An arginine on one helix of the target faces two acidic side chains from the starting binder's CDR3 loop, at the edge of a site built from helices, strands and loops. The target is a VRR-NUC domain-containing protein from Micromonosporaceae, possibly just one domain of it, and the binder is a 116-residue nanobody. Every structure and outcome here comes from a prediction model, and no binding was measured.

Target: MTARRRPEDDFQRKVLDLCKLLHLHTAHFRPAMTAAGRWITPVSGDGKGWPDLTIVGPGGVLFRELKSATGSHRPEQRQWAVWLAEAGQDVAVWKPRDWESGRIAAELDAIRRPAARMAVSGA

Starting nanobody: QVQLVESGGGLVRTGGSLRLSCAASGSVNSGWEWKWYRQAPGLQREWIATIHSGLRTTYASSVEGRFTGSRENEETVYLYLNNLEPEDTAVYYCEVDSIDSDDTYWGQGTQVTVSS

The two are predicted to dock like this:
Amino acid sequence: MTARRRPEDDFQRKVLDLCKLLHLHTAHFRPAMTAAGRWITPVSGDGKGWPDLTIVGPGGVLFRELKSATGSHRPEQRQWAVWLAEAGQDVAVWKPRDWESGRIAAELDAIRRPAARMAVSGA
Amino acid sequence: QVQLVESGGGLVRTGGSLRLSCAASGSVNSGWEWKWYRQAPGLQREWIATIHSGLRTTYASSVEGRFTGSRENEETVYLYLNNLEPEDTAVYYCEVDSIDSDDTYWGQGTQVTVSS
Repeated sequence: MTARRRPEDDFQRKVLDLCKLLHLHTAHFRPAMTAAGRWITPVSGDGKGWPDLTIVGPGGVLFRELKSATGSHRPEQRQWAVWLAEAGQDVAVWKPRDWESGRIAAELDAIRRPAARMAVSGA
Repeated sequence: QVQLVESGGGLVRTGGSLRLSCAASGSVNSGWEWKWYRQAPGLQREWIATIHSGLRTTYASSVEGRFTGSRENEETVYLYLNNLEPEDTAVYYCEVDSIDSDDTYWGQGTQVTVSS
């Protein structure tokens, strides 16, 4: 069983391809189909609603949700975003317009190089 | 419901500096993402900076090194415009996106005019 290819699938692919090109490490948390035909995200603990992407480079870590222009957040995704932001982490939502504007490329570029002059412990 | 008010625009000579502010009326929190855009006459609105949770600010290449964004508190952000050039002439807008509700809010803009 396969879903039709959609514009957000192209968006997601472009983002992941750029991360690879820039040699950034990514963890992409996607739903998986169980043998019973149910879609789940295979995480435990409080992991339900964790951001779609965790992106790591020498300059830092980004937590990013990938959304179409009309997509909605699940309550768990919203709660994790608030928790991460309150912990001082860089969490945000990326939409296709953010690819077009150059915002996504700029954010990825910002973590490609170490922030060696400033210690990362200074939050 | 959030309302945004930009201020600090004006007329300045080439090479000059300005500080723009954007203040929110209503409750915002550290999970909200603040962006600056500008729109010159006859052009599309251009993204220029994002002030992230966690104090990272990212910039469009057209302004990097000259503009600096910062968060004063959860309700106010600044954009420092340095070494201004005539092509920086535009209406500057702030936008906030609520990461926890999909809401997006825009200000009405503040005019920056850079004379040669």

Numbering runs sequentially along each chain, without an antibody scheme. Mutations are always in the binder, and the residues they contact belong to the target. Each round is compared with the reference, the best design so far.

## Round 1: Ser53 and Gly54

CDR2 receives leucine in place of Ser53 and glutamine in place of Gly54. The serine rests on the target's Ala85 and hydrogen-bonds to the backbone of Gln89 and Val91, while the glycine grazes Gly88 and Gln89.

The pair is predicted to be neutral, so the reference stays. Leu53 keeps Ala85 but loses the hydrogen bonds, and Gln54 forms one with Asp90, perhaps compensating.

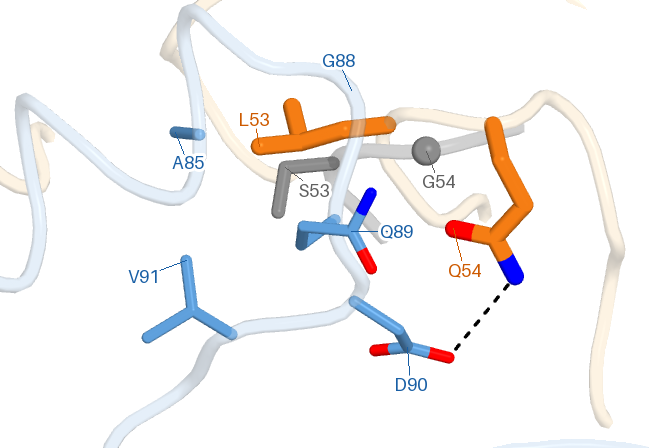
Leu53 and Gln54 with the target's Ala85, Gln89 and Asp90; in close-ups, old side chains are gray, new ones orange and target residues blue. In every panel, a dashed line is a polar contact in that particular model; a bond that most other predictions lack is treated as absent in the text.

## Round 2: Leu55 and Asp102

This round puts threonine in place of Leu55, which has no stable contact, and tyrosine in place of Asp102, which brushes the target's Ser72 and His73.

The calculation sees little difference. Thr55 stays free, while Tyr102 lies against Lys67, His73, Arg78 and Val93 and forms a backbone hydrogen bond with Lys67. Extra contact does not guarantee a gain.

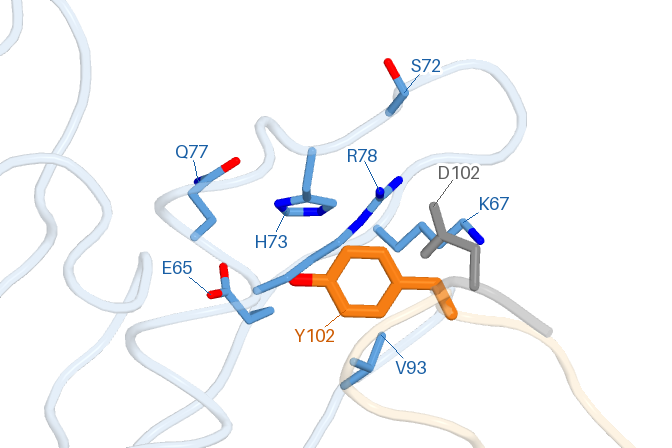
Tyrosine in place of Asp102, with the target's Lys67, His73, Arg78 and Val93.

## Round 3: Thr58 and Glu95

Next come valine in place of Thr58, which sits against the target's Glu107, and phenylalanine in place of Glu95, which forms a salt bridge with Arg97.

The predicted effect is negative, and the model cannot place the binder reliably. Both mutations put a nonpolar group where a polar one met a charge, so either could be responsible.

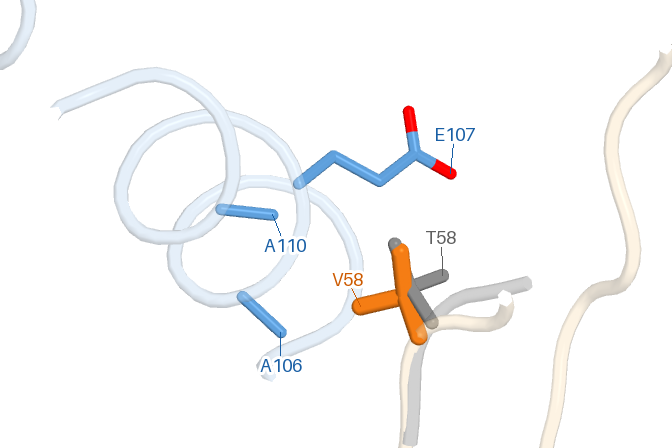
Valine in place of Thr58, with the target's Ala106, Glu107 and Ala110.

## Round 4: Asp97 and Thr104

CDR3 takes glycine in place of Asp97 and aspartate in place of Thr104. The original aspartate is the second acid paired with the target's Arg97, which the threonine only skims.

Predicted binding is essentially unchanged. Gly97 loses the salt bridge and Asp104 just reaches Lys95. The second acid seems dispensable here, perhaps because the binder's Glu95 remains.

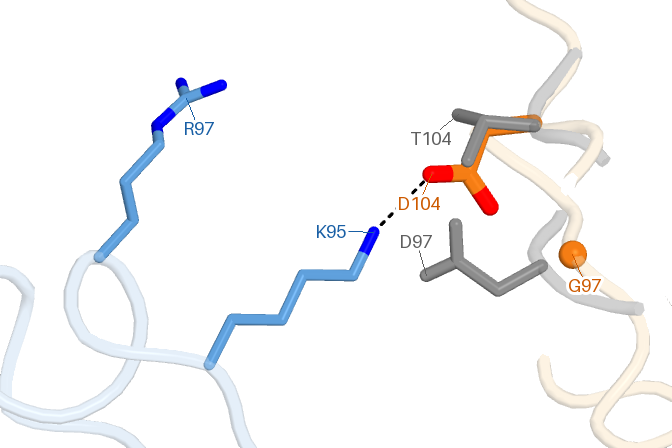
Gly97 and Asp104, with the target's Lys95 and Arg97.

## Round 5: Gly31 and Ser98

The mutations are leucine in place of Gly31, a CDR1 residue in faint contact with the target's Ala85, and proline in place of Ser98, which has no lasting partner.

This variant is predicted to bind more tightly and becomes the reference. Leu31 settles on Ala85 and Glu86, while Pro98 makes no stable contact. Added packing or a stiffer CDR3 could explain the gain.

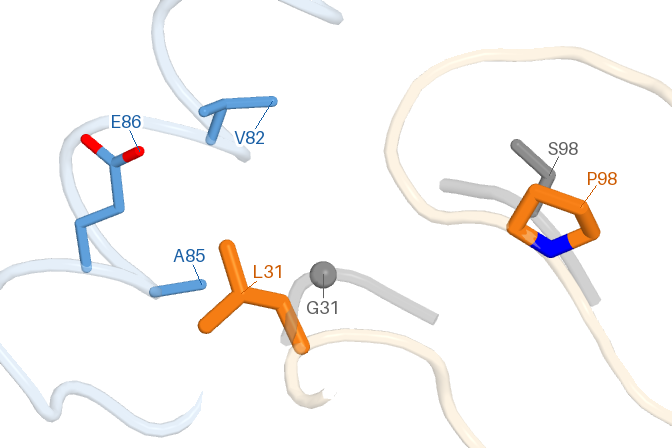
Leu31 and Pro98, with the target's Val82, Ala85 and Glu86.

## Round 6: Glu95 and Asp100

Here the binder gets tyrosine in place of Glu95, the partner of the target's Arg97, and tyrosine in place of Asp100, which lightly touches Arg78 and Val82.

The calculation strongly disfavors the pair and finds no dependable pose. Removing two acids near target arginines is a plausible cause, as is the added bulk.

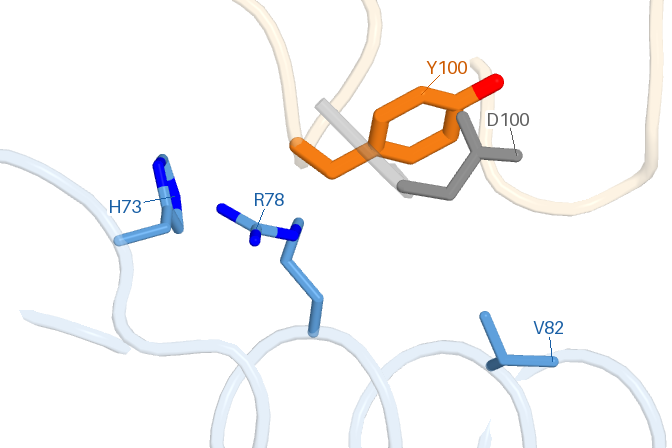
Tyrosine in place of Asp100, with the target's His73, Arg78 and Val82.

## Round 7: Ser53 and Thr58

Leucine in place of Ser53 returns, now with serine in place of Thr58. In this reference Ser53 only grazes the target's Gln89, and Thr58 leans on Glu107.

The predicted effect is strongly positive, giving a new reference with a shifted pose. Ser58 hydrogen-bonds to Glu107, and Leu53 brushes Ala81, Ala85 and Val91. Elsewhere, the binder's Leu31 reaches Arg78 and its Thr50 meets Arg103, while its Glu33 bonds to the Val93 backbone and escapes the like charge of Glu107. The better seating may matter most, and neither mutation can be credited alone.

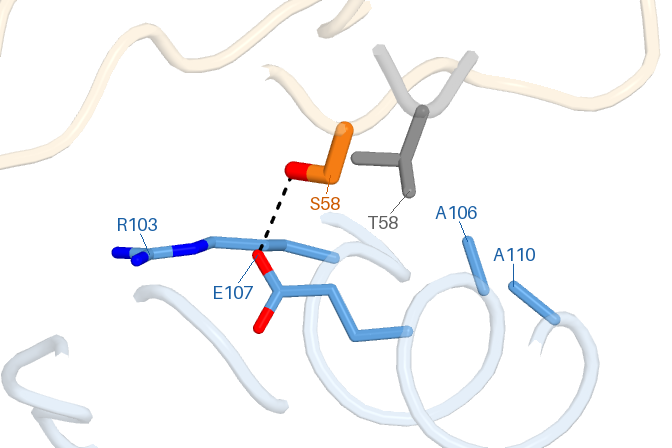
Serine in place of Thr58, with the target's Arg103, Ala106 and Glu107.

## Round 8: Lys35 and CDR2

This variant has glutamate in place of Lys35, serine in place of Thr50, methionine in place of Leu55 and aspartate in place of Ser58. Lys35 pairs with the target's Asp98, close to Arg97 and Arg103. Thr50 contacts Arg103, Leu55 is free, and Ser58 bonds to Glu107.

The set is predicted to be highly deleterious, with no trustworthy pose. Glu35 and Asp58 would each face a target acid, making repulsion a likely contributor.

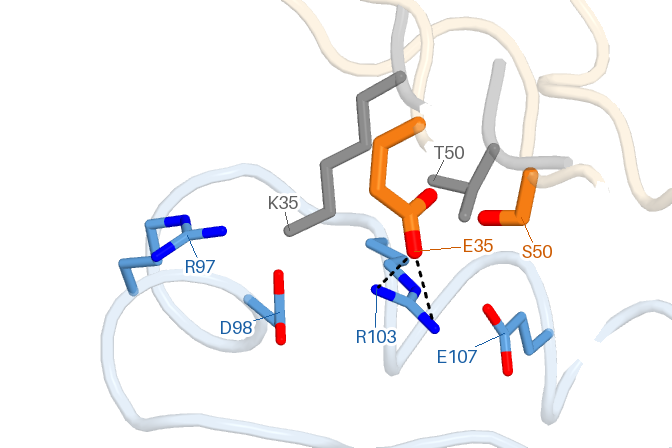
Glu35 and Ser50, with the target's Arg97, Asp98, Arg103 and Glu107.

## Round 9: Asn29 and Ile99

The binder tries serine in place of Asn29, which has no regular contact, and valine in place of Ile99, which rests on the target's Val93 and makes a backbone hydrogen bond with His73.

The calculation favors neither version. Ser29 stays unengaged and Val99 lies against His73, so this spot appears to accept either branched side chain.

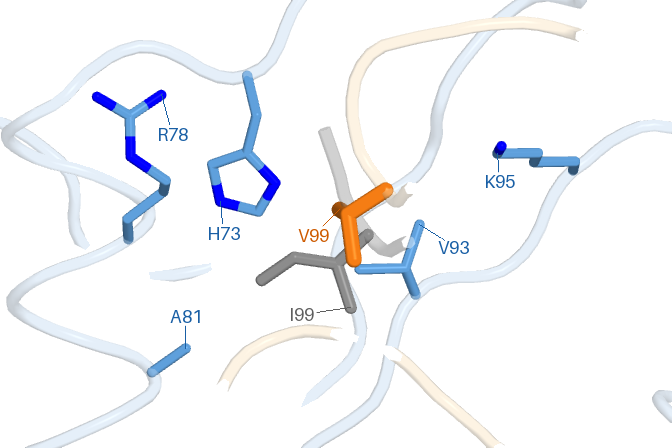
Valine in place of Ile99, with the target's His73 and Val93.

## Round 10: Glu33, His52 and CDR3

Leucine in place of Glu33 and glycine in place of His52 join valine in place of Ile99 and glycine in place of Thr104. Glu33 engages the target's Arg103 and the Val93 backbone, while His52 bonds to Asp90 and covers Ala92. Ile99 contacts His73 and Val93, and Thr104 skims Arg97.

The variant is predicted to bind more weakly. Leu33 meets Ala92 and Val99 keeps both neighbors, but neither glycine holds a contact. Losing the polar bonds at 33 and 52 is the likeliest cost.

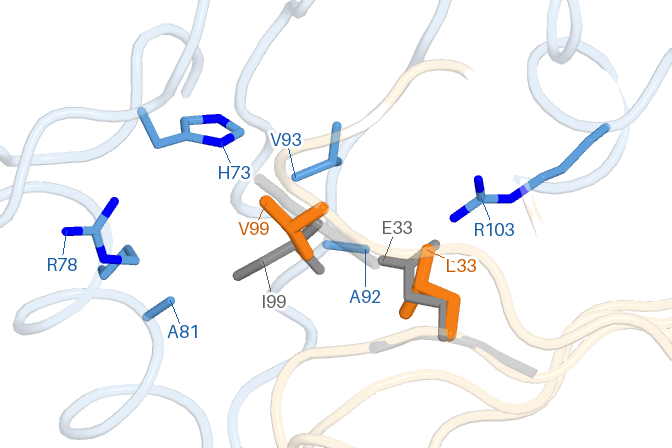
Val99 and Leu33, with the target's His73, Ala92, Val93 and Arg103.

## Round 11: Trp32, Leu55 and CDR3

Valine in place of Ile99 and glycine in place of Thr104 now come with aspartate in place of both Trp32 and Leu55. Those two have no stable contacts, while Ile99 adjoins the target's His73 and Val93, and Thr104 grazes Arg97.

The combination is predicted to be beneficial and becomes the reference. Val99 makes a backbone hydrogen bond with Lys67, and the binder's Asp100 bonds to the His73 backbone. Leu53 settles onto Ala81 and Ala85, though Glu33 loses its Val93 bond. Neither new aspartate finds a partner, so any help from them is probably indirect.

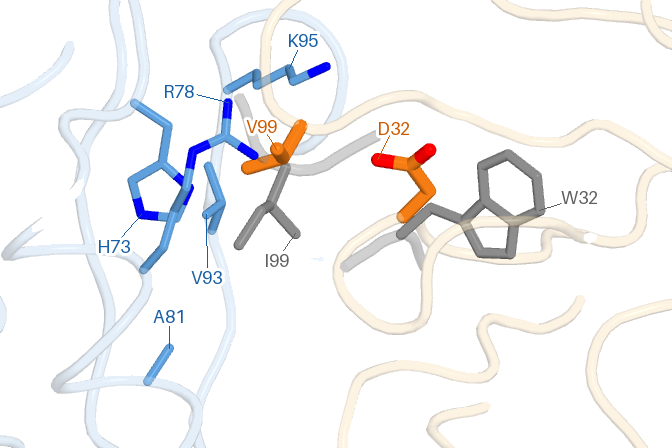
Val99 and Asp32, with the target's His73, Arg78 and Val93.

## Round 12: Thr50 and Asp102

This round uses alanine in place of Thr50, which lies against the target's Arg103, and valine in place of Asp102, which now contacts Ala69.

The predicted effect is negligible. Ala50 hardly reaches Arg103, and Val102 keeps Ala69 while adding a backbone hydrogen bond with Arg97. The binder's Glu33 regains its Val93 bond but its Tyr37 loses one to Arg97, perhaps an even trade.

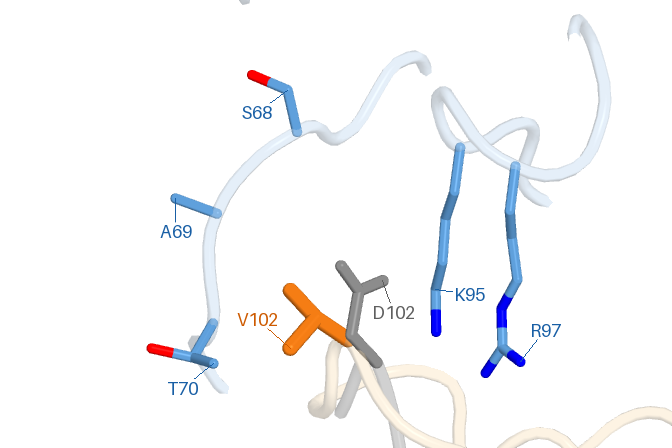
Valine in place of Asp102, with the target's Ala69 and Arg97.

## Round 13: CDR2 and CDR3

The mutations are arginine in place of both Thr50 and Tyr59, serine in place of Glu95 and tyrosine in place of Ser101. In order, the originals contact the target's Arg103, brush Ala106, pair with Arg97 and make a backbone hydrogen bond with Lys95.

Much weaker binding is predicted, in a different pose. Tyr101 packs widely, including on His73 and Val93, but Arg59 and Ser95 hold nothing. Arg50 pairs with Asp90 while sitting near Arg64 and Arg103. Repulsion and the lost Arg97 bridge may outweigh the new packing.

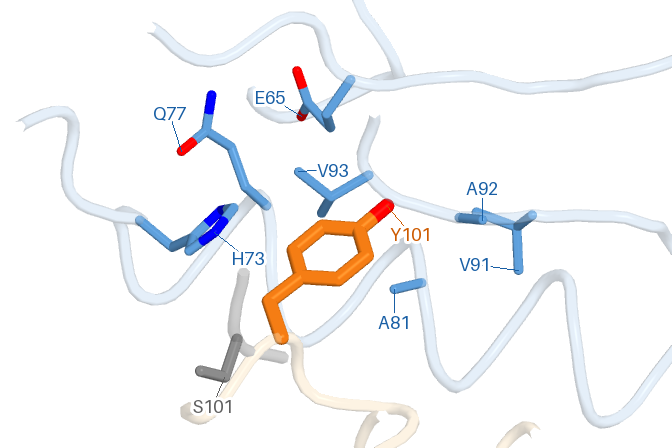
Tyrosine in place of Ser101, with the target's His73, Val91 and Val93, the old binder laid onto the new pose.

## Round 14: Arg56 and the CDR3 acids

Leucine in place of Arg56 accompanies aspartate in place of Glu95, leucine in place of Asp97 and glutamate in place of Asp100. Arg56 contacts the target's Asp90 and the Gly88 backbone. Glu95 pairs with Arg97, Asp97 with Lys95 and Arg97, and Asp100 with Arg78.

This set is heavily disfavored by the calculation, which leaves the pose uncertain. Two charges vanish and two acids change length, probably disturbing several salt bridges at once.

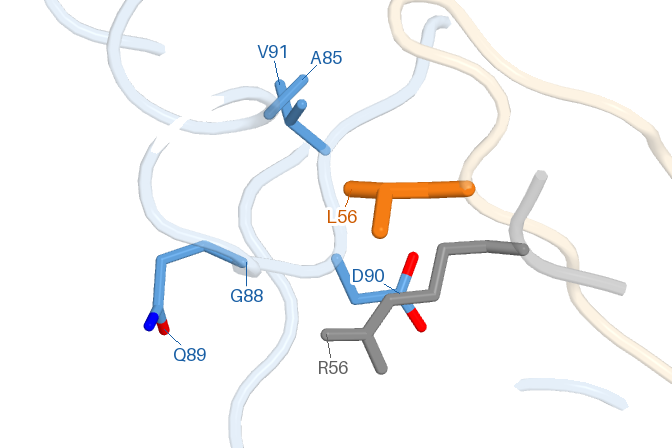
Leucine in place of Arg56, with the target's Gly88, Gln89 and Asp90.

## Round 15: Thr50 and Gly104

The binder receives tyrosine in place of Thr50, which rests on the target's Arg103, and leucine in place of Gly104, which scarcely meets Arg97.

The predicted effect is sharply negative. Tyr50 and Leu104 each lie against the respective arginine, so the contacts do not explain the loss. Crowding is one possibility.

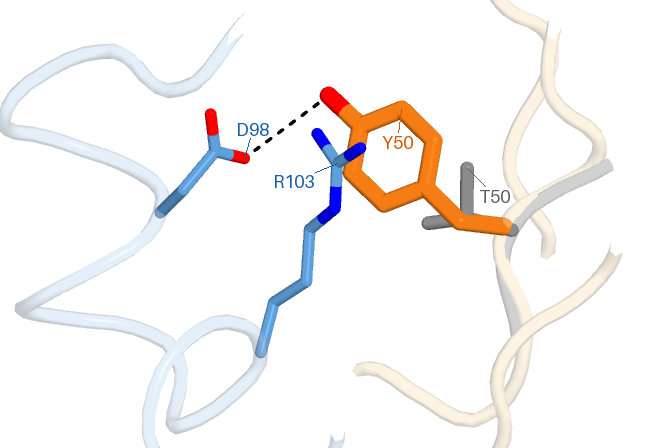
Tyrosine in place of Thr50, with the target's Asp98 and Arg103.

## Round 16: Glu33 and Asp97

Here we have arginine in place of Glu33, the partner of the target's Arg103, and glutamate in place of Asp97, which bridges Lys95 and Arg97.

The pair is predicted to be very deleterious, and the pose moves. Arg33 bonds to the Val91 backbone but sits near Arg103, which now pairs with Glu97. The binder's Lys35 loses Asp98 and its Tyr37 loses Arg97. The charge reversal plausibly unsettles the whole network.

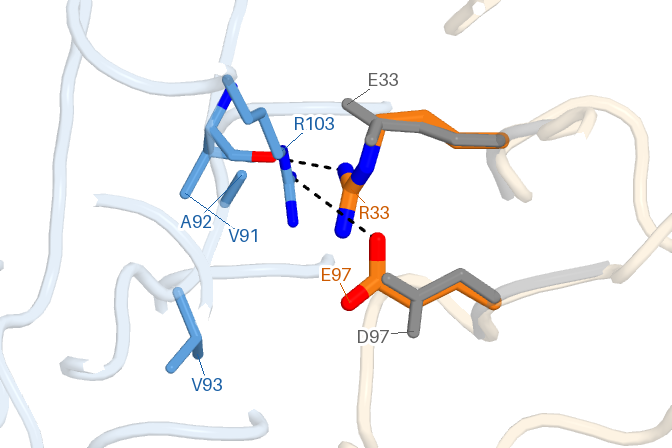
Arg33 and Glu97, with the target's Val91, Ala92 and Arg103, the old binder laid onto the new pose.

## Round 17: Leu53 and CDR3

This variant carries aspartate in place of Leu53, leucine in place of Glu95, asparagine in place of Asp97 and serine in place of Asp102. Leu53 covers the target's Ala81 and Ala85, Glu95 and Asp97 share Arg97, and Asp102 contacts Ala69.

It is predicted to bind far more weakly, and no convincing pose emerges. Arg97 is stripped of both acids and a charge faces a nonpolar patch, either of which could be costly.

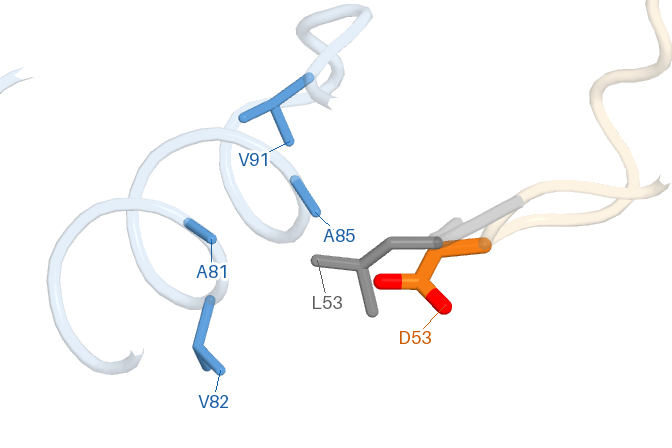
Aspartate in place of Leu53, with the target's Ala81, Ala85 and Val91, the variant laid onto the earlier pose.

## Round 18: Leu31 and Val99

Two starting residues return, with glycine in place of Leu31 and isoleucine in place of Val99. Leu31 leans on the target's Arg78, and Val99 contacts His73, Val93 and Lys67.

The reversions are predicted to be neutral. Gly31 loses its contact, and Ile99 keeps His73 and Val93 without the Lys67 bond. Neither earlier mutation seems essential by now.

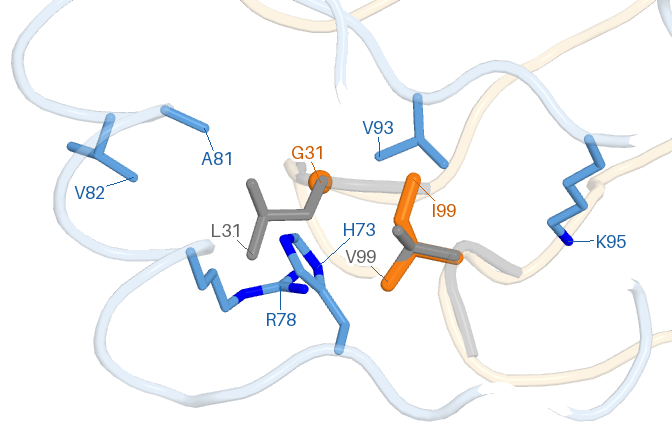
Ile99 and Gly31, with the target's His73, Arg78 and Val93.

## What this target wants

The best design is that of round 11, which is predicted to bind far more tightly than the start, with a confidently modelled interface. It carries Leu31 and Pro98 from round 5, Leu53 and Ser58 from round 7, and Asp32, Asp55, Val99 and Gly104 from round 11.

Final nanobody: QVQLVESGGGLVRTGGSLRLSCAASGSVNSLDEWKWYRQAPGLQREWIATIHLGDRTSYASSVEGRFTGSRENEETVYLYLNNLEPEDTAVYYCEVDPVDSDDGYWGQGTQVTVSS

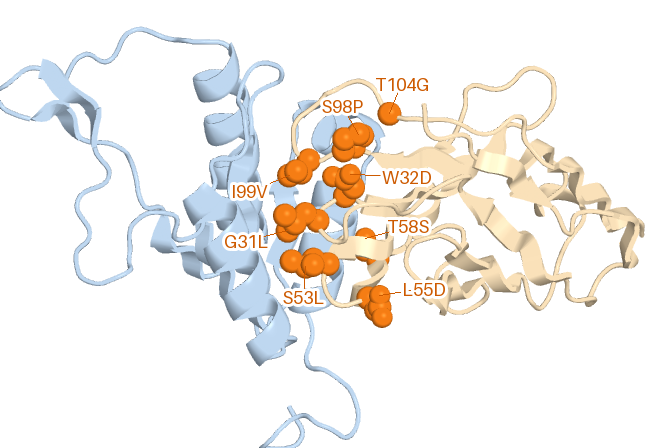
The final complex, with the target pale blue, the binder pale orange and side chains that differ from the start as orange spheres.

The predictions favor matched charges. The binder's Glu95 and Asp97 meet the target's Arg97, its Glu33 meets Arg103, its Asp100 meets Arg78, and its Lys35 meets Asp98. Every variant lacking Glu95 is disfavored, even with aspartate there, as are both lacking Glu33, although other mutations always came along.

Around these charges, the favored binder has a small hydroxyl side chain at 58 for the target's Glu107, histidine at 52 for Asp90, leucine at 53 for Ala81 and Ala85, and valine or isoleucine at 99 for His73 and Val93. Its framework Trp47, never varied, rests on Gly102, Arg103 and Ala106. Binder position 102 looks permissive.

The calculations argue against large side chains at binder position 50, positive charge facing the target's Arg103, acids facing its Asp98 or Glu107, and giving up salt bridges for nonpolar contact.